# Shaping a minibinder against an Aha1-like domain protein

The starting design is a 63-residue minibinder with two helices, sitting against the strands and loops of its target, an Activator of Hsp90 ATPase homologue 1/2-like C-terminal domain-containing protein from an Actinomycetes bacterium.

Target sequence: MANDNWVGFAKSPKPDPNLSRLRVEASFDFLLAAEQVFQIVTSAQGLSSWLHKTEKTEVRTSGKIKFLDVAKEFERAVFSLVDIGRRVVINSEIFGEVEISFDKKQQRLDATFTKMVLDADRQELEELFHKCLDDLKTRVGAKS

Starting design: MSITAYMTPAERREYRRLERRIEELRALMELFKGSPLYPYLDAADADAVVELFALERRVAERN

The binder's second helix supplies most of the interface. Its V49, V50 and F53 gather around target V78, its D42 and D45 form salt bridges with target K64, and its R57 pairs with target E97. From the first helix, binder E19 reaches target R76, while binder I3 and Y6 rest on target L19.

All structures and binding outcomes here come from computation, not measurement. Each variant is made from, and compared with, the best design so far.

## L to F at position 52

Q: How does L to F at position 52 affect predicted affinity?

A: It has no discernible effect, so L52 stays. In the second helix, leucine only grazes target R76. The larger ring packs against it and binder A60 gains a backbone hydrogen bond to target R21, but binder I3 loses target M116.

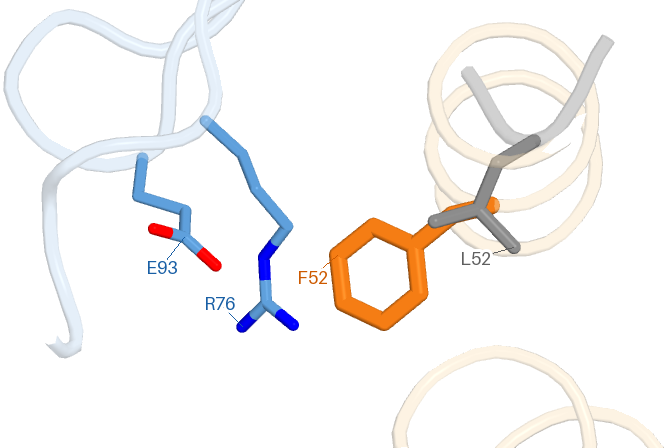
L to F at position 52, with the old side chain gray, the new one orange, and target R76 and E93 blue. The close-ups each come from a single predicted structure, whose polar contacts are dashed; the description keeps to bonds found in a majority of the models.

## I to L at position 22

Q: Is the variant with I to L at position 22 predicted to hold the target more tightly?

A: Seemingly not; its grip stays similar, and I22 remains. Leucine turns a glancing contact from the first helix into packing on target R76. Binder R26 also comes near that arginine, and the like charges may offset any benefit.

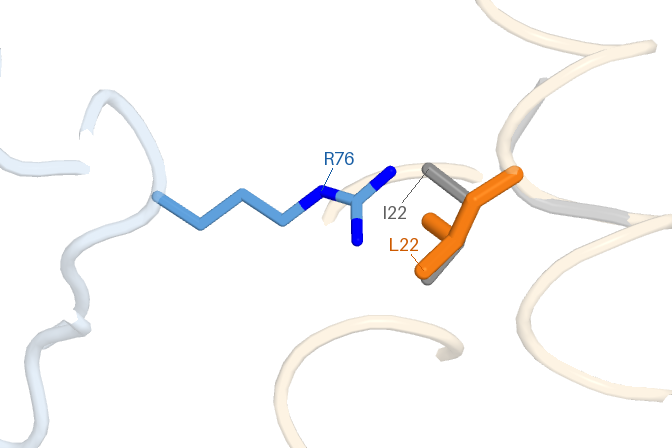
I to L at position 22 beside target R76, with the old binder laid onto the new pose.

## A to G at position 46

Q: Suppose the replacement is A to G at position 46. Is that a predicted upgrade for binding?

A: Yes, an upgrade, and G46 is carried forward. Alanine in the second helix packs on target K64, whereas glycine only brushes target S62, K64 and V78. Some packing is lost elsewhere, but binder D47 gains a hydrogen bond to target S62. Removing the methyl group may let the helix settle more comfortably.

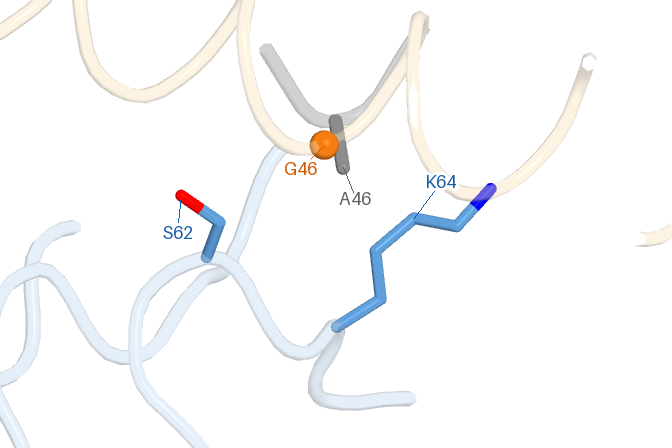
A to G at position 46, with target S62 and K64.

## L to F at position 52, alongside G46

Q: A quick check on L to F at position 52 in this new setting: gain, loss or wash?

A: A predicted wash, so L52 stays. Phenylalanine again packs on target R76, which leucine hardly reaches. More contact need not mean a better design.

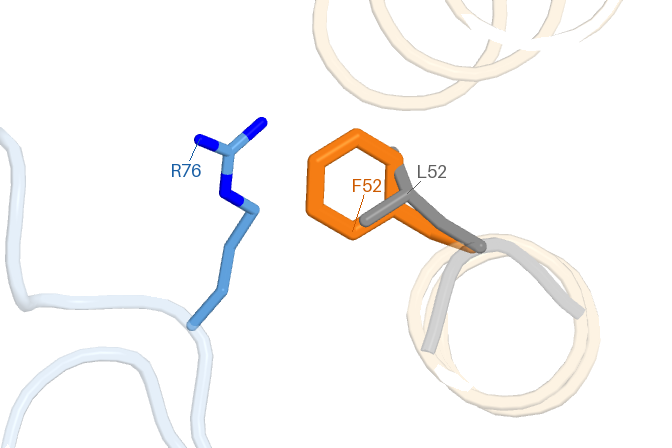
L to F at position 52, with target R76.

## E to W at position 61

Q: What does E to W at position 61 do to predicted affinity?

A: It falls sharply, and E61 stays. The glutamate, late in the second helix, has no steady target contact, yet the tryptophan variant cannot be placed reliably on the target. The contacts do not explain why.

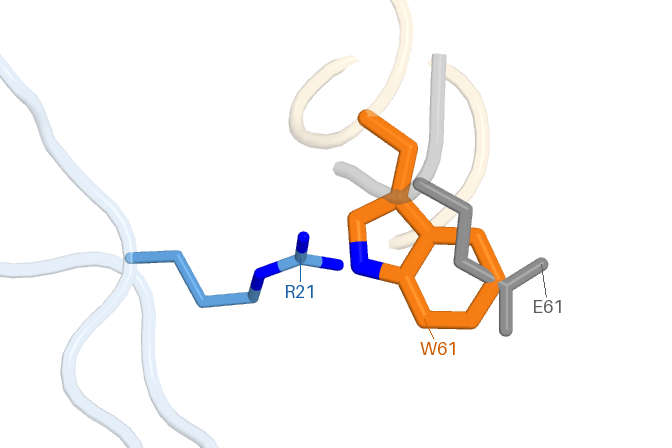
E to W at position 61, with target R21.

## V to L at position 49

Q: Does V to L at position 49 tighten the modelled grip?

A: Seemingly yes, and L49 is kept. Valine in the second helix lies against target R76 and V78; leucine keeps both and also reaches target K64. Its extra length probably suits the nonpolar stems of the lysine and arginine. Elsewhere, binder E61 gains a backbone hydrogen bond to target R21, while binder F53 loses its packing on target R76.

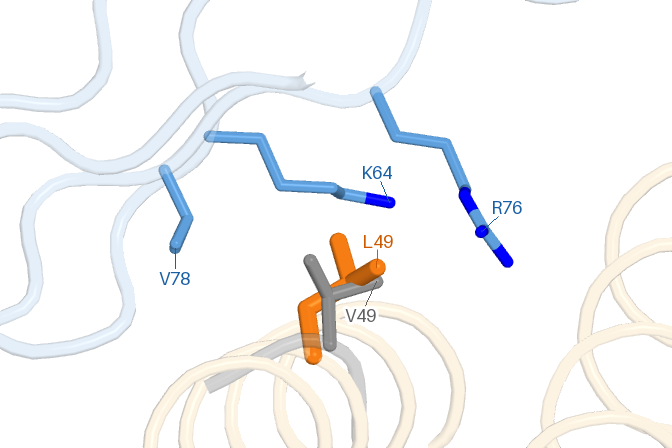
V to L at position 49, with target K64, R76 and V78.

## A to I at position 60

Q: Would swapping A to I at position 60 upgrade predicted binding?

A: No, it is more of a wash, and A60 remains. Both residues pack on target M116 from the end of the second helix. Isoleucine trades alanine's backbone hydrogen bond to target R21 for packing, while binder E61 exchanges its own bond there for a salt bridge with target R23. These trades appear to cancel.

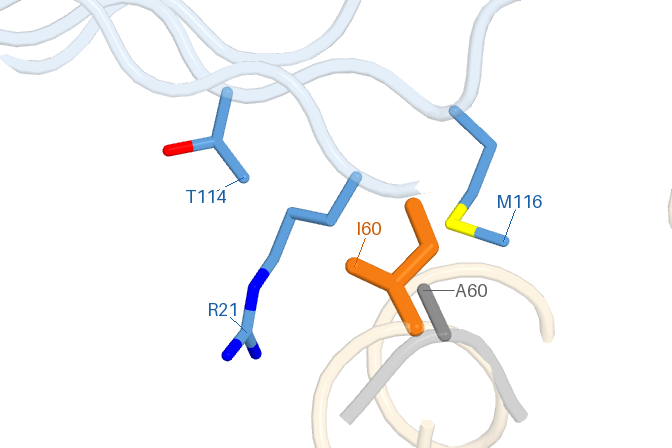
A to I at position 60, with target R21, T114 and M116.

## E to S at position 19

Q: What is the effect of E to S at position 19 on computed affinity?

A: It decreases, so E19 stays. Glutamate forms a salt bridge with target R76, while the short, neutral serine finds no lasting partner. Losing the charge pair is a likely cause, though binder A60 and E61 also lose their backbone hydrogen bonds to target R21.

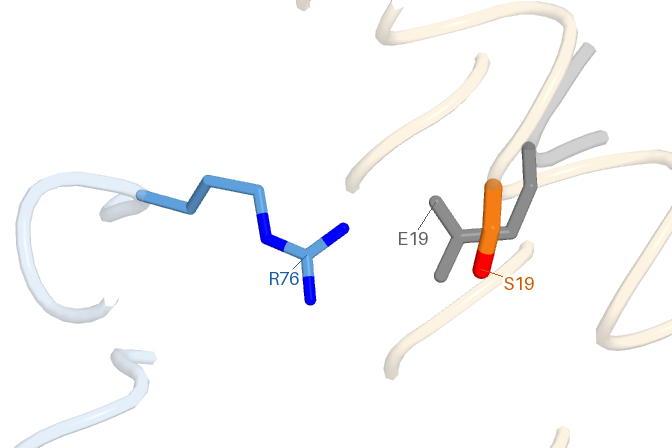
E to S at position 19, with target R76.

## G to Q at position 46 and R to K at position 57

Q: Is the variant with G to Q at position 46 and R to K at position 57 expected to hold on more tightly?

A: Seemingly not; its predicted grip loosens greatly, and neither replacement is kept. Beforehand, binder G46 skims the target and binder R57 pairs with target E97. Afterwards, no dependable arrangement emerges. Glutamine may crowd the interface, or lysine may pair less well, but their effects cannot be separated.

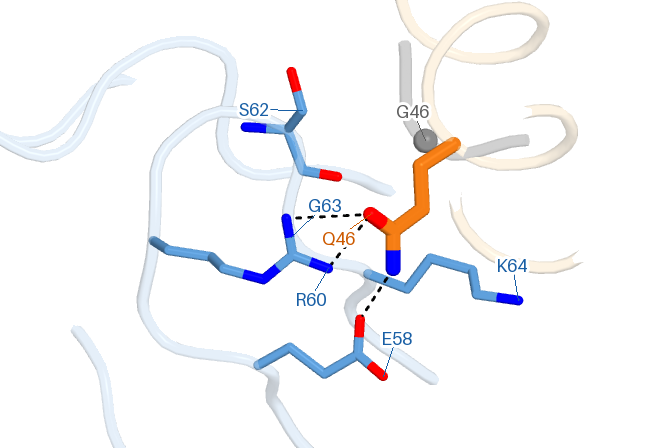
G to Q at position 46, with target E58, R60, S62, G63 and K64.

## R to K at position 26 and N to Q at position 63

Q: Suppose R to K at position 26 comes with N to Q at position 63. Is that an upgrade?

A: Yes, a predicted upgrade, and both are carried forward. In the first helix, arginine packs on target R76 but sits near the like charge of target K64; lysine makes no steady contact. At the binder's tail, glutamine reaches target M116, where asparagine has no regular partner. Reduced repulsion, added packing or both could be responsible.

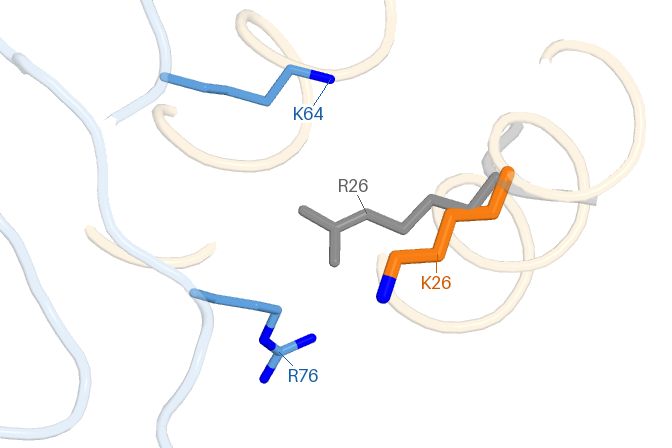
R to K at position 26, with target K64 and R76.

## G to F at position 46

Q: Is G to F at position 46 a gain, a loss or a wash?

A: A large predicted loss, so G46 stays. Glycine lies lightly against target S62, K64 and V78, and with phenylalanine the binder has no trustworthy placement. A lack of room would fit this result, glycine's advantage over alanine, and the poor showing of the variant containing Q46.

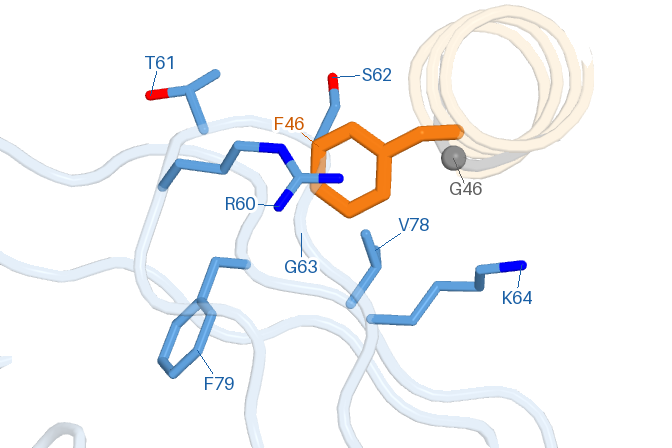
G to F at position 46, laid onto the earlier design's pose, with target residues including S62, K64 and V78.

## A to V at position 60

Q: How does predicted affinity respond to A to V at position 60?

A: There is no discernible change, and A60 stays. Like isoleucine, valine keeps target M116 and packs on target R21 at the expense of the backbone hydrogen bond. New salt bridges from binder E61 to target R21 and R23 bring no net advantage.

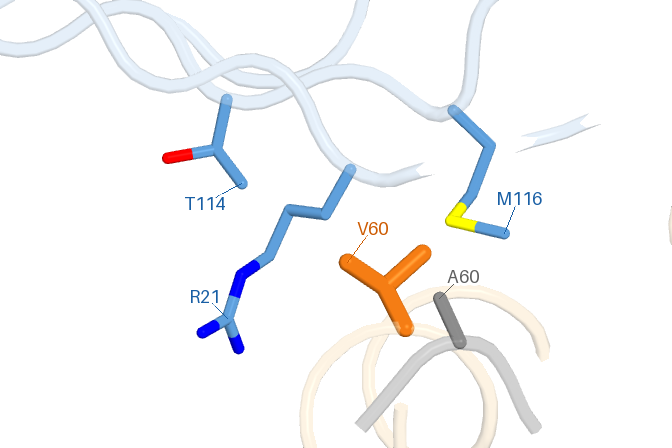
A to V at position 60, with target R21, T114 and M116.

## M to I at position 1

Q: Does M to I at position 1 give a firmer modelled hold?

A: Seemingly not; the hold is similar, and M1 remains. Methionine rests on target L19, and isoleucine adds target L118. This end of the chain may be too mobile for the extra packing to matter.

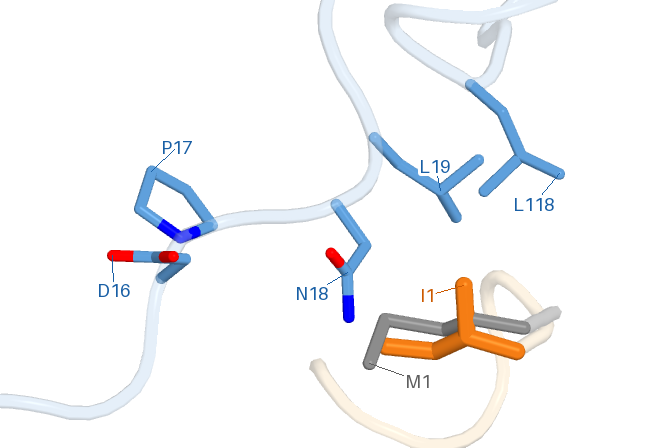
M to I at position 1, with target residues including L19 and L118.

## E to D at position 19

Q: Would E to D at position 19 be an upgrade for predicted binding?

A: Yes, and D19 is kept. The shorter aspartate preserves the salt bridge with target R76, while binder I22 now packs on that arginine and binder E23 pairs with it. Some packing by binder M1, F53 and Q63 is lost. Taken with the serine result, this suggests that the charge matters and that a shorter acid lets the first helix engage more fully.

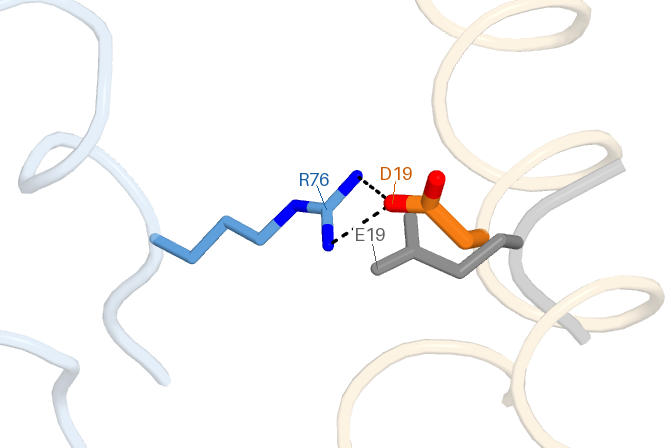
E to D at position 19, with target R76.

## M to L at position 1

Q: A quick check on M to L at position 1: gain, loss or wash?

A: A predicted wash, so M1 stays. Methionine now scarcely meets target L19 and L118, while leucine packs on both and on target N18. As with isoleucine, added contact here seems to count for little.

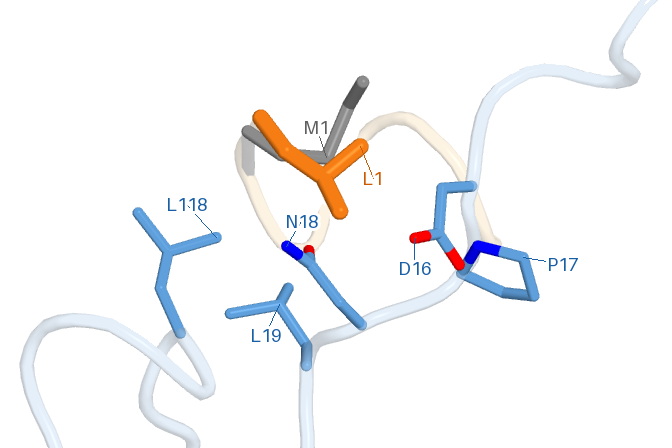
M to L at position 1, with target residues including N18, L19 and L118.

## E to D at position 61

Q: What effect does E to D at position 61 have on computed affinity?

A: None that is discernible, and E61 remains. Either acid only brushes target R21, so shortening the side chain changes little locally. Binder Q63 regains target M116 without evident benefit.

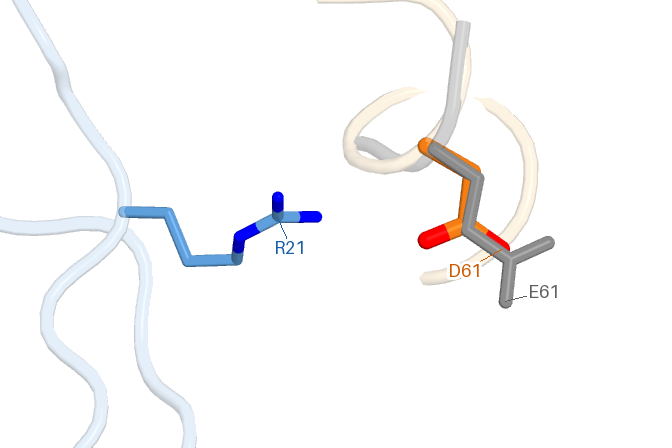
E to D at position 61, with target R21.

## E to L at position 61

Q: Is the variant with E to L at position 61 predicted to grip more tightly?

A: Seemingly not; the grip is much the same, and E61 stays. Leucine, like glutamate, only grazes target R21. The charge appears dispensable, so the earlier loss with tryptophan may reflect its bulk or the design it was tried in.

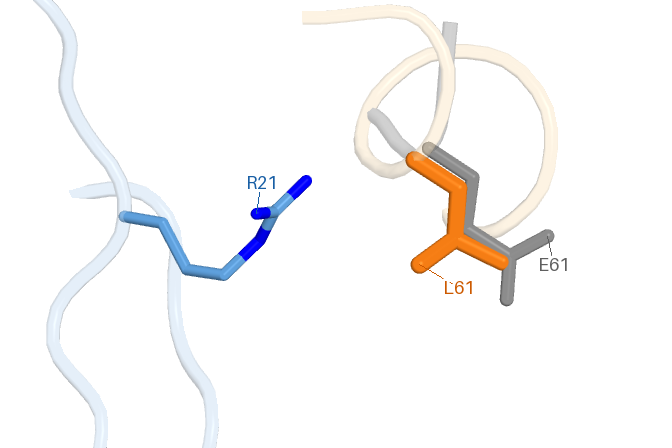
E to L at position 61, with target R21.

## E to A at position 23

Q: Suppose the swap is E to A at position 23. Does that upgrade predicted binding?

A: No, it is a downgrade, and E23 stays. Alanine gives up the first-helix glutamate's salt bridge with target R76 and makes no stable contact of its own. Binder K26 also loses a salt bridge that it has by now formed with target E75. Both losses plausibly contribute.

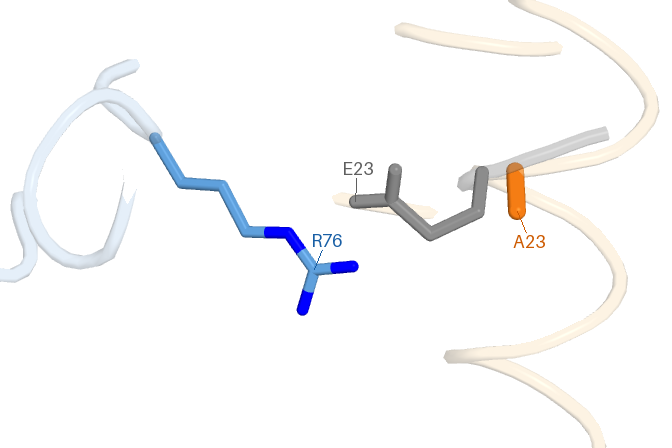
E to A at position 23, with target R76.

## The resulting design

The best design overall carries E to D at position 19, R to K at position 26, A to G at position 46, V to L at position 49 and N to Q at position 63. It is predicted to bind far better than the start, with a confidently modelled interface.

Final design: MSITAYMTPAERREYRRLDRRIEELKALMELFKGSPLYPYLDAADGDALVELFALERRVAERQ

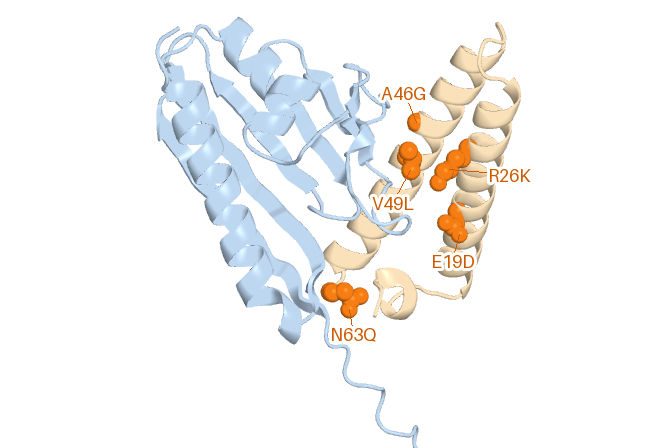
The whole final complex, with the target pale blue, the binder pale orange and side chains that differ from the start as orange spheres.

## What this target wants from a binder

The predictions favor a nonpolar patch over target V78, formed by binder L49, V50 and F53, with leucine preferred to valine at position 49. Beside it they favor glycine at position 46, where the helix passes target S62 and K64.

They also favor acids facing target R76: aspartate at binder position 19 and glutamate at 23. Further modelled support comes from binder D42 and D45 at target K64, binder D47 at target S62, binder R57 at target E97 and binder Y6 at target L19, though no variant isolates these. Binder K26 and Q63 are favored as a pair.

The predictions argue against bulk at binder position 46, removing the charge at 19 or 23, and tryptophan at 61. Extra nonpolar contact at positions 1, 22, 52 and 60 brings no clear computed gain.